Student: The target is a DUF370 domain-containing protein from Bacillota: MFIHLSNNESVSEKNIVGIFNLETASMQSDTREFLKQKQKELRTVSLGDDIPEAFVLCDDEYAETVYFTCISAKALAKRGQKAL

The starting antibody Fv, with heavy (HC) and light (LC) chains each numbered sequentially, is: VH: DVQLQESGPSLVKPSQTLSLTCSVTGDSIRGKMWSWIRKFPGNRLEYMGYVFTPRLLYYNPSLKSRISITRDTSKNQYYLDLNSVTTEDTATYYCANIALDYWGQGTLVTVSA VL: DIVLTQSPATLSVTPGNSVSLSCRASQSVSNYLHWYQQKSHESPRLLIKYASTRASGIPSRFRGRGRGTRFRLSINSVETEDFGMYFCQQDKTDHLTFGGGTKLEIK

Here is the predicted structure of the unmutated complex.
């Protein structure tokens, strides 16, 4: 049901639109422009103290939120498999 | 409230590197994108670029490989380095957030022999 | 590059009158067009974001409209504090650009 994005933050699996490796996904200009716009809309949450490795796009009924996490996209994907 | 303050030399010789610091207070720079902008004599504004992480950043193509924007989250500062300056780089330099709704005061940098 | 062309370059107005400033983009920027005011020796101040939304603390006499390539900033009943430079700015792409500005001055 829920996937932990940090020690203190989890999201409902059904609200997850995608899990992305930050470094490789941000090589695309469309992705950088998307992340820039989400920052401007104040729809981003930064988790942990290190450089983020992944971002998770969540969409509940009324808003899209981007979570930046220090947990890798591969590790987050494994957490989703176990939750299922 | 977020406050930004530019600091650095006001005079730089041609061919040297222009180095500026933006000190941010009232918010952490971690997890956010931060900009440099400059205003030339004659009121022309130029967006120079932004930094989010060492690998997620943008530089204006007109500045090509001369520009570097870096950050130090432990000091809550980010930096501009502009290499090989000429008199045409004389401008007022501003730091700002990505939405460009919080700006520093600006610092005039003159490039002169 | 997306070129923003502002007109007129200078606009002289008597306080109390209304004005309209133009910004034209060389290609569509959708609604990613923003307006700034800059007075002498000050940093730019955001007035309008996303073509038509006033930034926090901006008086209602400032109004923006437009989409795509044609944008206008209107100032109803200009006050003496409104004189200065006005810039449009687009951020549809990472390569953000500014217009050349319109100087609003007392007639």
């Amino acid at each position: 049901m829920f996937i932990h994005l940090s020690n203190n933050e989890s999201v409902s699996e059904k609200n997850i639109v995608g899990i992305f490796n930050l470094e490789t996904a941000s090589m695309q200009s469309d992705t950088r422009e998307f992340l820039k716009q989400k920052q401007k809309e104040l729809r981003t949450v930064s988790l942990g103290d290190d450089i983020p490795e992944a971002f998770v796009l969540c969409d509940d009924e009324y808003a899209e939120t981007v979570y930046f996490t220090c947990i890798s996209a591969k590790a987050l994907a494994k957490r989703g498999q176990k939750a299922l | 409230d977020v406050q930004l303050q530019e600091s650095g030399p006001s005079l730089v010789k041609p061919s040297q590197t222009l180095s500026l610091t933006c000190s941010v207070t009232g918010d952490s720079i971690r997890g956010k994108m931060w900009s440099w902008i400059r205003k030339f004599p004659g009121n022309r504004l130029e967006y120079m670029g932004y930094v989010f992480t060492p690998r997620l950043l943008y530089y204006n193509p007109s500045l090509k490989s001369r520009i570097s924007i870096t950050r130090d989250t432990s000091k809550n500062q980010y930096y501009l380095d502009l290499n090989s300056v000429t008199t045409e780089d004389t401008a007022t330099y501003y730091c700002a957030n990505i939405a460009l709704d919080y700006w520093g005061q600006g610092t005039l940098v003159t490039v002169s022999a | 590059d997306i070129v923003l062309t502002q007109s007129p370059a200078t606009l002289s107005v008597t306080p109390g009158n209304s004005v309209s400033l133009s910004c034209r983009a060389s290609q569509s920027v959708s609604n990613y067009l923003h307006w700034y005011q800059q007075k002498s020796h000050e940093s730019p101040r955001l007035l309008i974001k996303y073509a038509s939304t006033r930034a926090s603390g901006i008086p209602s006499r400032f109004r923006g409209r437009g989409r795509g390539t044609r944008f206008r900033l209107s100032i109803n009943s200009v006050e003496t504090e409104d004189f200065g430079m006005y810039f449009c700015q687009q951020d549809k792409t990472d390569h953000l650009t500014f217009g050349g500005g319109t100087k609003l001055e007392i007639k």

Tutor: All the structures and binding effects here come from computation, not measurement.

Student: What does HC G31A do? The backbone of this CDR-H1 glycine hydrogen-bonds to target Gln39 and Ser46.

Tutor: It is predicted to destabilize the complex severely, leaving no reliable binding pose. The loop may need glycine's small size or backbone freedom to make those bonds.

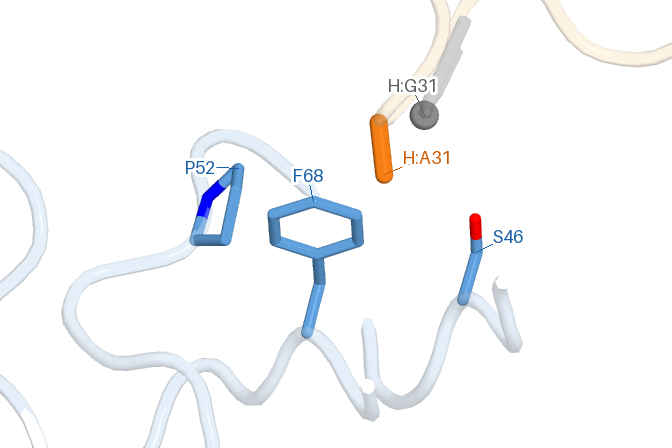
HC G31A near target Ser46, Pro52 and Phe68, with the old side chain gray, the new one orange and target residues blue. Each close-up shows one of several predicted models, with close polar atoms joined by dashes; the text follows the consensus of the predictions, so the two can differ.

Student: And HC T53D, in CDR-H2, where threonine rests against target loop residues Ile51 and Pro52?

Tutor: This mutant ranks better and becomes the current lead. Aspartate keeps both contacts. HC Arg55 trades its salt bridge with target Glu23 for one with Glu53 and gains a backbone hydrogen bond to Ser26, while HC Leu56 leaves Ser26. The benefit may come from repositioning the loop.

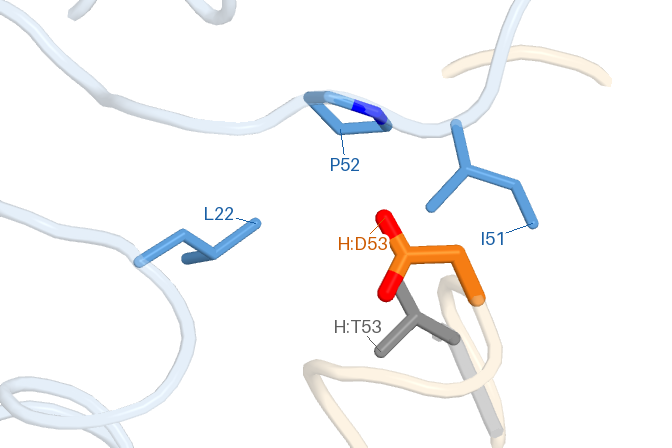
HC T53D with target Leu22, Ile51 and Pro52.

Student: HC Leu56 now lies against target Arg32 and Phe68. How does L56H fare?

Tutor: It scores far below the current lead, with no dependable pose. A rigid, polar ring probably fits poorly between an aromatic ring and arginine's hydrocarbon stem.

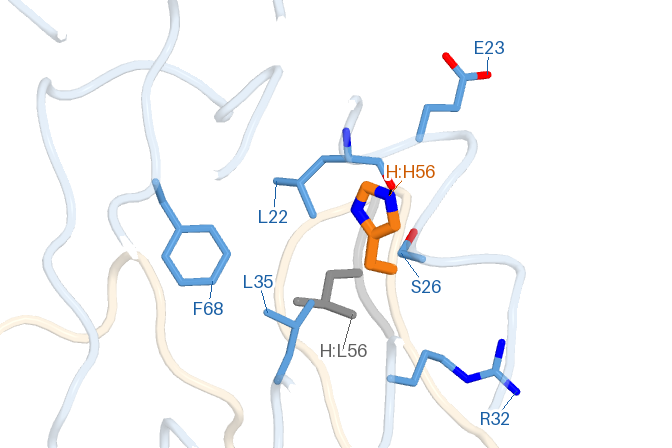
HC L56H with target Leu22, Glu23, Ser26, Arg32, Leu35 and Phe68.

Student: What about HC P54R with R55K? Pro54 touches target Ile51. Arg55 touches target Leu22, Glu23 and Ile51, bonds through its backbone to Ser26 and pairs with Glu53.

Tutor: Together they are predicted to stabilize the complex, and both carry forward. HC Arg54 still touches target Ile51, while HC Lys55 keeps arginine's contacts and adds a hydrogen bond to the target's Pro52 backbone. That bond may help, though neither replacement can be credited alone.

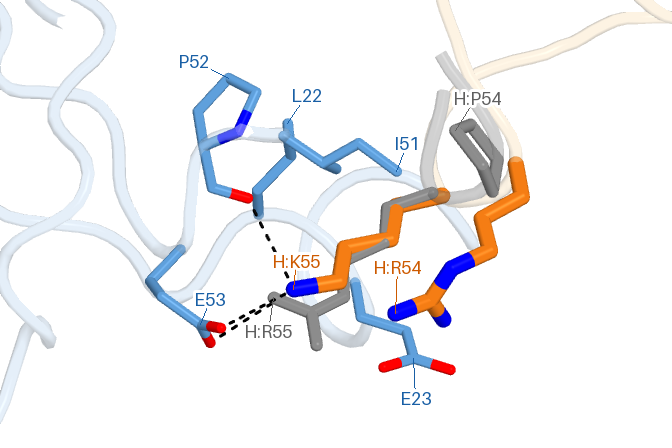
HC P54R and R55K with target Leu22, Glu23, Ile51, Pro52 and Glu53.

Student: Take HC R30L with L56P. Arg30 lies against target Asp49, making a salt bridge and a hydrogen bond to its backbone. Leu56 now contacts target Leu22, Arg32 and Leu35.

Tutor: The pair ranks far worse, and its placement is uncertain. Leucine cannot supply arginine's polar bonds, and proline may distort CDR-H2. Either could be responsible.

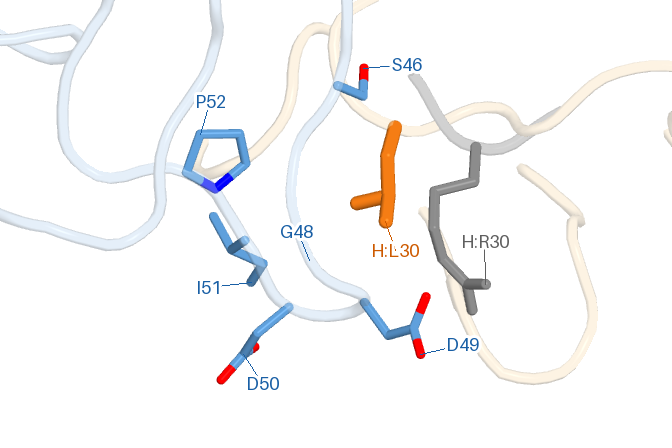
HC R30L with target Ser46, Gly48, Asp49, Asp50, Ile51 and Pro52.

Student: HC Asp53 touches target Ile51. What if D53T restores the threonine?

Tutor: The reversion scores far below the current lead and yields no trustworthy pose. Threonine allowed one in the starting loop, so aspartate may matter more beside HC Arg54 and Lys55, perhaps by organizing those positive neighbors.

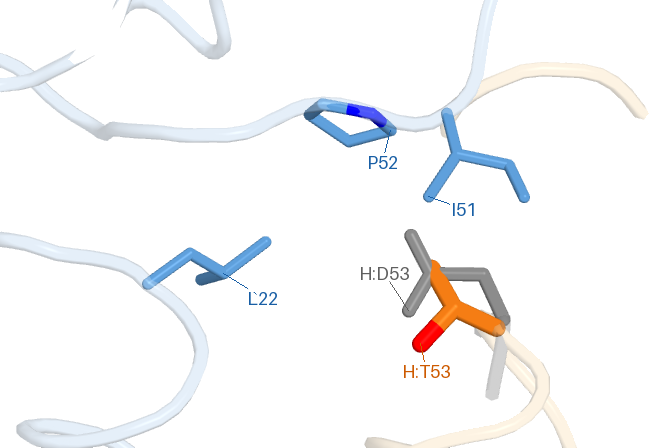
HC D53T with target Leu22, Ile51 and Pro52.

Student: How about HC F52E with LC D91S? Phe52 nestles against target Gln39, Pro52 and Phe68. Asp91, in CDR-L3, touches and salt-bridges target Lys40, and its backbone bonds to Lys36 and Gln37.

Tutor: A large destabilization is predicted, with no convincing pose. One replacement puts charge on a mostly nonpolar patch and the other removes a lysine's charge partner. Both are plausible causes.

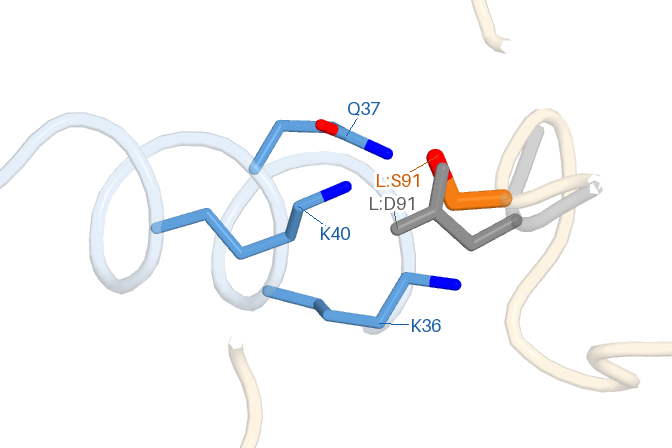
LC D91S, overlaid on the current lead's pose, with target Lys36, Gln37 and Lys40.

Student: HC Tyr58 only grazes target Arg32. What happens with Y58G?

Tutor: It ranks much worse. Glycine makes no lasting target contact. HC Lys55 loses its bond to target Pro52, and LC Asp91 loses its Lys36 bond and Lys40 packing, although LC Asp94 gains a salt bridge to Lys36. These scattered changes suggest the tyrosine supports the binding loops.

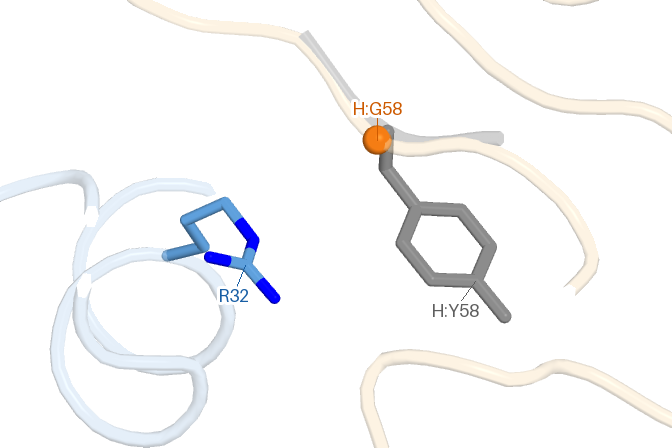
HC Y58G with target Arg32.

Student: And LC D91E, at the aspartate that engages target Lys36, Gln37 and Lys40?

Tutor: This mutant scores far below the current lead, without a reliable pose. The charge is unchanged, so glutamate's extra length probably disrupts a close fit against the target helix.

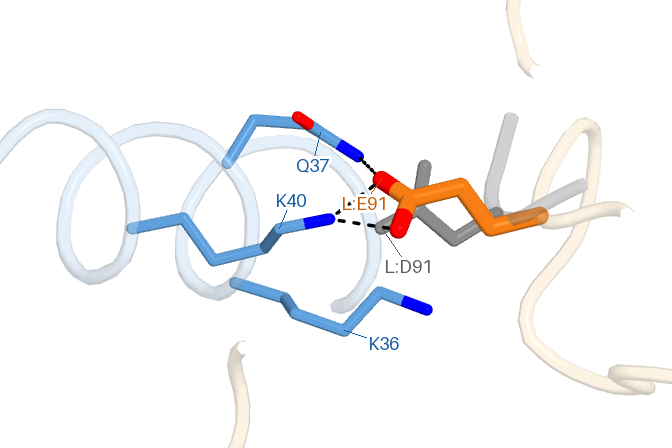
LC D91E with target Lys36, Gln37 and Lys40.

Student: HC Tyr50 just brushes target Arg32 and Lys36. What does Y50E give?

Tutor: A much worse ranking, and no credible pose. An acid might seem suited to those positive residues, but the ring may be needed to brace neighboring loops. Its faint target contacts don't explain the drop.

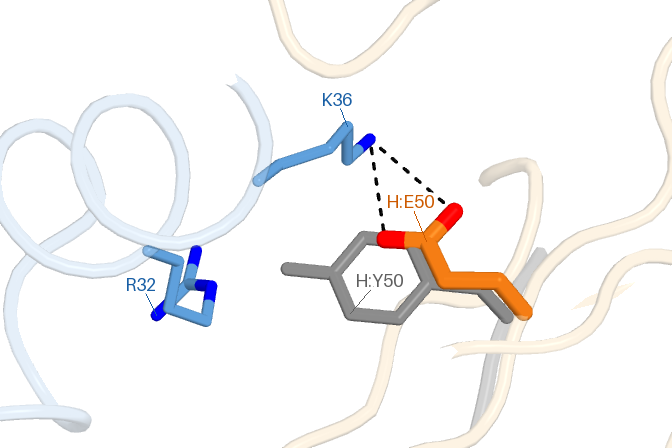
HC Y50E with target Arg32 and Lys36.

Student: Suppose LC H34Q accompanies LC D91E. His34 scarcely reaches target Lys40, the salt-bridge partner of Asp91.

Tutor: The combination is predicted to destabilize the complex greatly, again with no clear pose. D91E does that alone, so we learn only that H34Q doesn't rescue it.

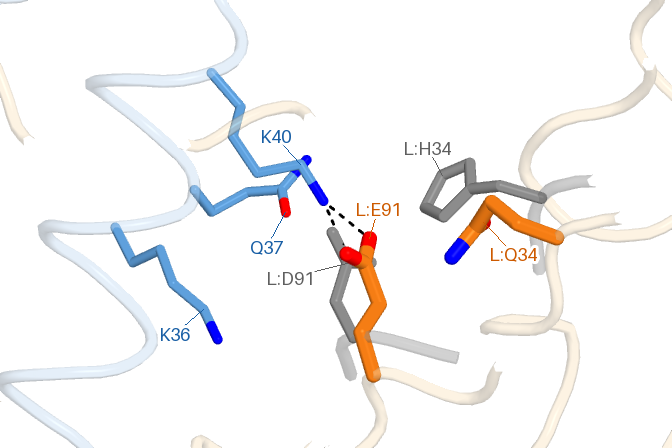
LC H34Q and D91E with target Lys36, Gln37 and Lys40.

Student: What about HC K55V? Lysine touches target Leu22, Glu23 and Ile51, hydrogen-bonds with Ser26 and Pro52, and pairs with Glu53.

Tutor: Valine ranks far worse. It keeps only the target Glu23 contact, and HC Leu56 slips off Leu22. A salt bridge gained between LC Asp94 and target Lys36 doesn't compensate. The site appears to need the reach and positive charge that lysine and arginine share.

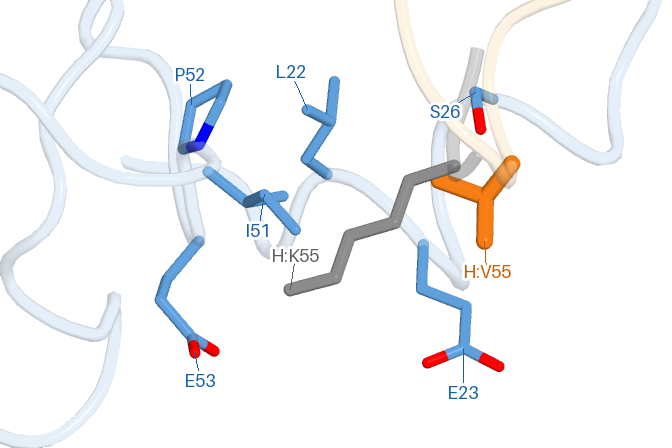
HC K55V with target Leu22, Glu23, Ser26, Ile51, Pro52 and Glu53.

Student: And HC D53W, where aspartate sits against target Ile51?

Tutor: It scores well below the current lead, a large drop, with no settled pose. Tryptophan may crowd the loop, but small threonine also fares badly in this background, so losing aspartate's charge or geometry could explain both.

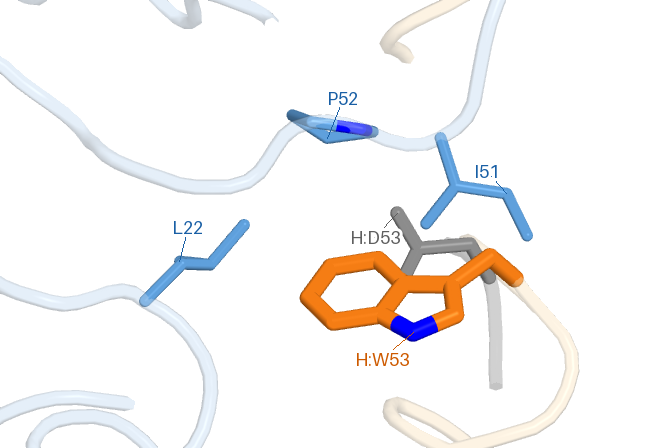
HC D53W with target Leu22, Ile51 and Pro52.

Student: LC Leu96, in CDR-L3, leans on target Lys36. How does L96E do?

Tutor: It is predicted to stabilize the complex and becomes the current lead. Glutamate forms salt bridges with target Lys36 and Lys40, which sit a helical turn apart. Target Lys36 also gains HC Tyr50 packing and an LC Asp94 salt bridge, while losing its bond to the LC Asp91 backbone. Matching two positive charges from one position is the likely advantage.

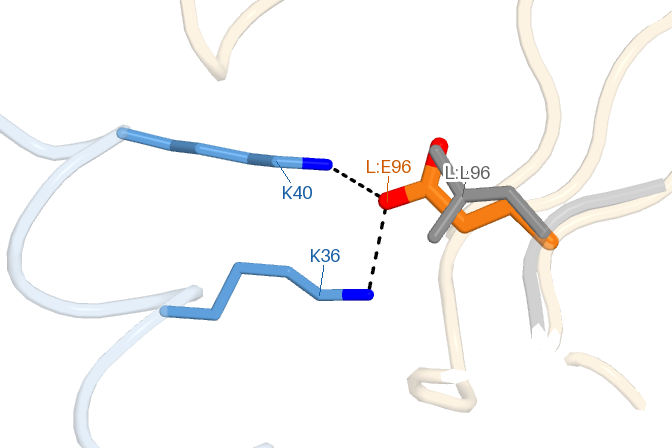
LC L96E with target Lys36 and Lys40.

Student: Consider HC I98D with LC Y50H. Ile98, in CDR-H3, lies along target Lys36 and Lys40. Tyr50, in CDR-L2, skims target Gln37, Lys40 and Glu41.

Tutor: That mutant ranks far worse. HC Asp98 still touches target Lys40 and adds a backbone hydrogen bond, but leaves Lys36 and forms no salt bridge. LC His50 has no persistent contact. Lost nonpolar cover for the lysine stems may be the cost, though the two effects can't be separated.

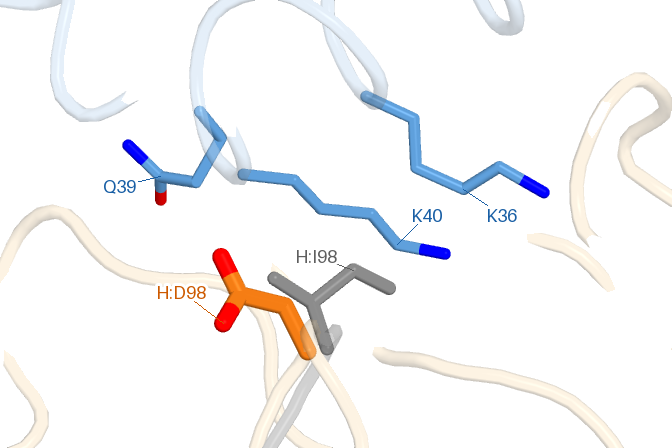
HC I98D with target Lys36, Gln39 and Lys40.

Student: What about LC Y50F, at that same tyrosine bordering target Gln37, Lys40 and Glu41?

Tutor: It scores about level with the current lead, which stays in place. Phenylalanine makes no consistent target contact, and LC Asp91 loses its packing against target Lys40. The tyrosine's hydroxyl seems to contribute little.

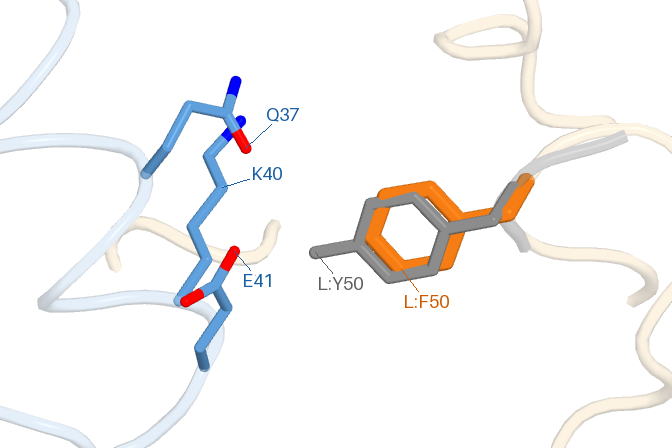
LC Y50F with target Gln37, Lys40 and Glu41.

Student: Which design comes out best overall?

Tutor: The one carrying HC T53D, P54R and R55K with LC L96E. It ranks far better than the start, and its interface is predicted with confidence: VH: DVQLQESGPSLVKPSQTLSLTCSVTGDSIRGKMWSWIRKFPGNRLEYMGYVFDRKLLYYNPSLKSRISITRDTSKNQYYLDLNSVTTEDTATYYCANIALDYWGQGTLVTVSA VL: DIVLTQSPATLSVTPGNSVSLSCRASQSVSNYLHWYQQKSHESPRLLIKYASTRASGIPSRFRGRGRGTRFRLSINSVETEDFGMYFCQQDKTDHETFGGGTKLEIK

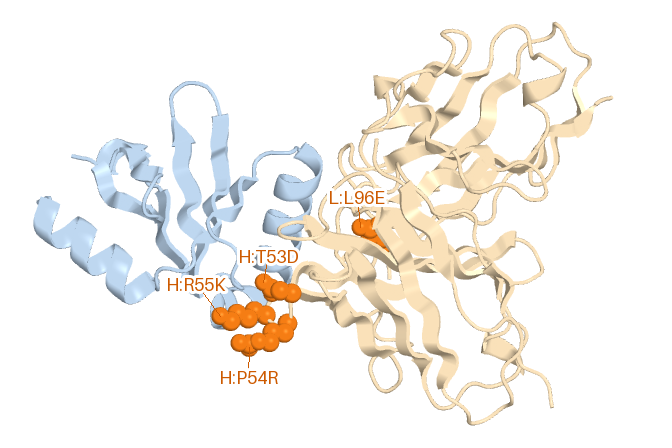
The whole final complex, with the target pale blue, the binder pale orange and side chains that differ from the start as orange spheres.

Student: So what does this target want from a binder?

Tutor: The predictions favor well-placed acids facing the target helix that bears Arg32, Lys36 and Lys40: aspartate at LC 91 and glutamate at LC 96, alongside the existing LC Asp94. HC Met33 and Ile98 provide nonpolar packing on that helix, though neither is tested alone.

Around target Ile51, Pro52 and Glu53, they favor HC Asp53 and a long, positive side chain at HC 55, best seen as lysine paired with HC Arg54. HC Phe52 and Leu56 cover the nearby nonpolar surface, HC Arg30 reaches target Asp49, and HC Gly31 lets the backbone approach target Gln39.

They disfavor enlarging HC Gly31 or LC Asp91, swapping HC Asp53 for threonine or tryptophan, putting valine at HC 55 or histidine at HC 56, and stripping the rings from HC Tyr50 and Tyr58, however light their contacts look. Near the target's lysines, an added acid is favored only where it fits and can reach a partner.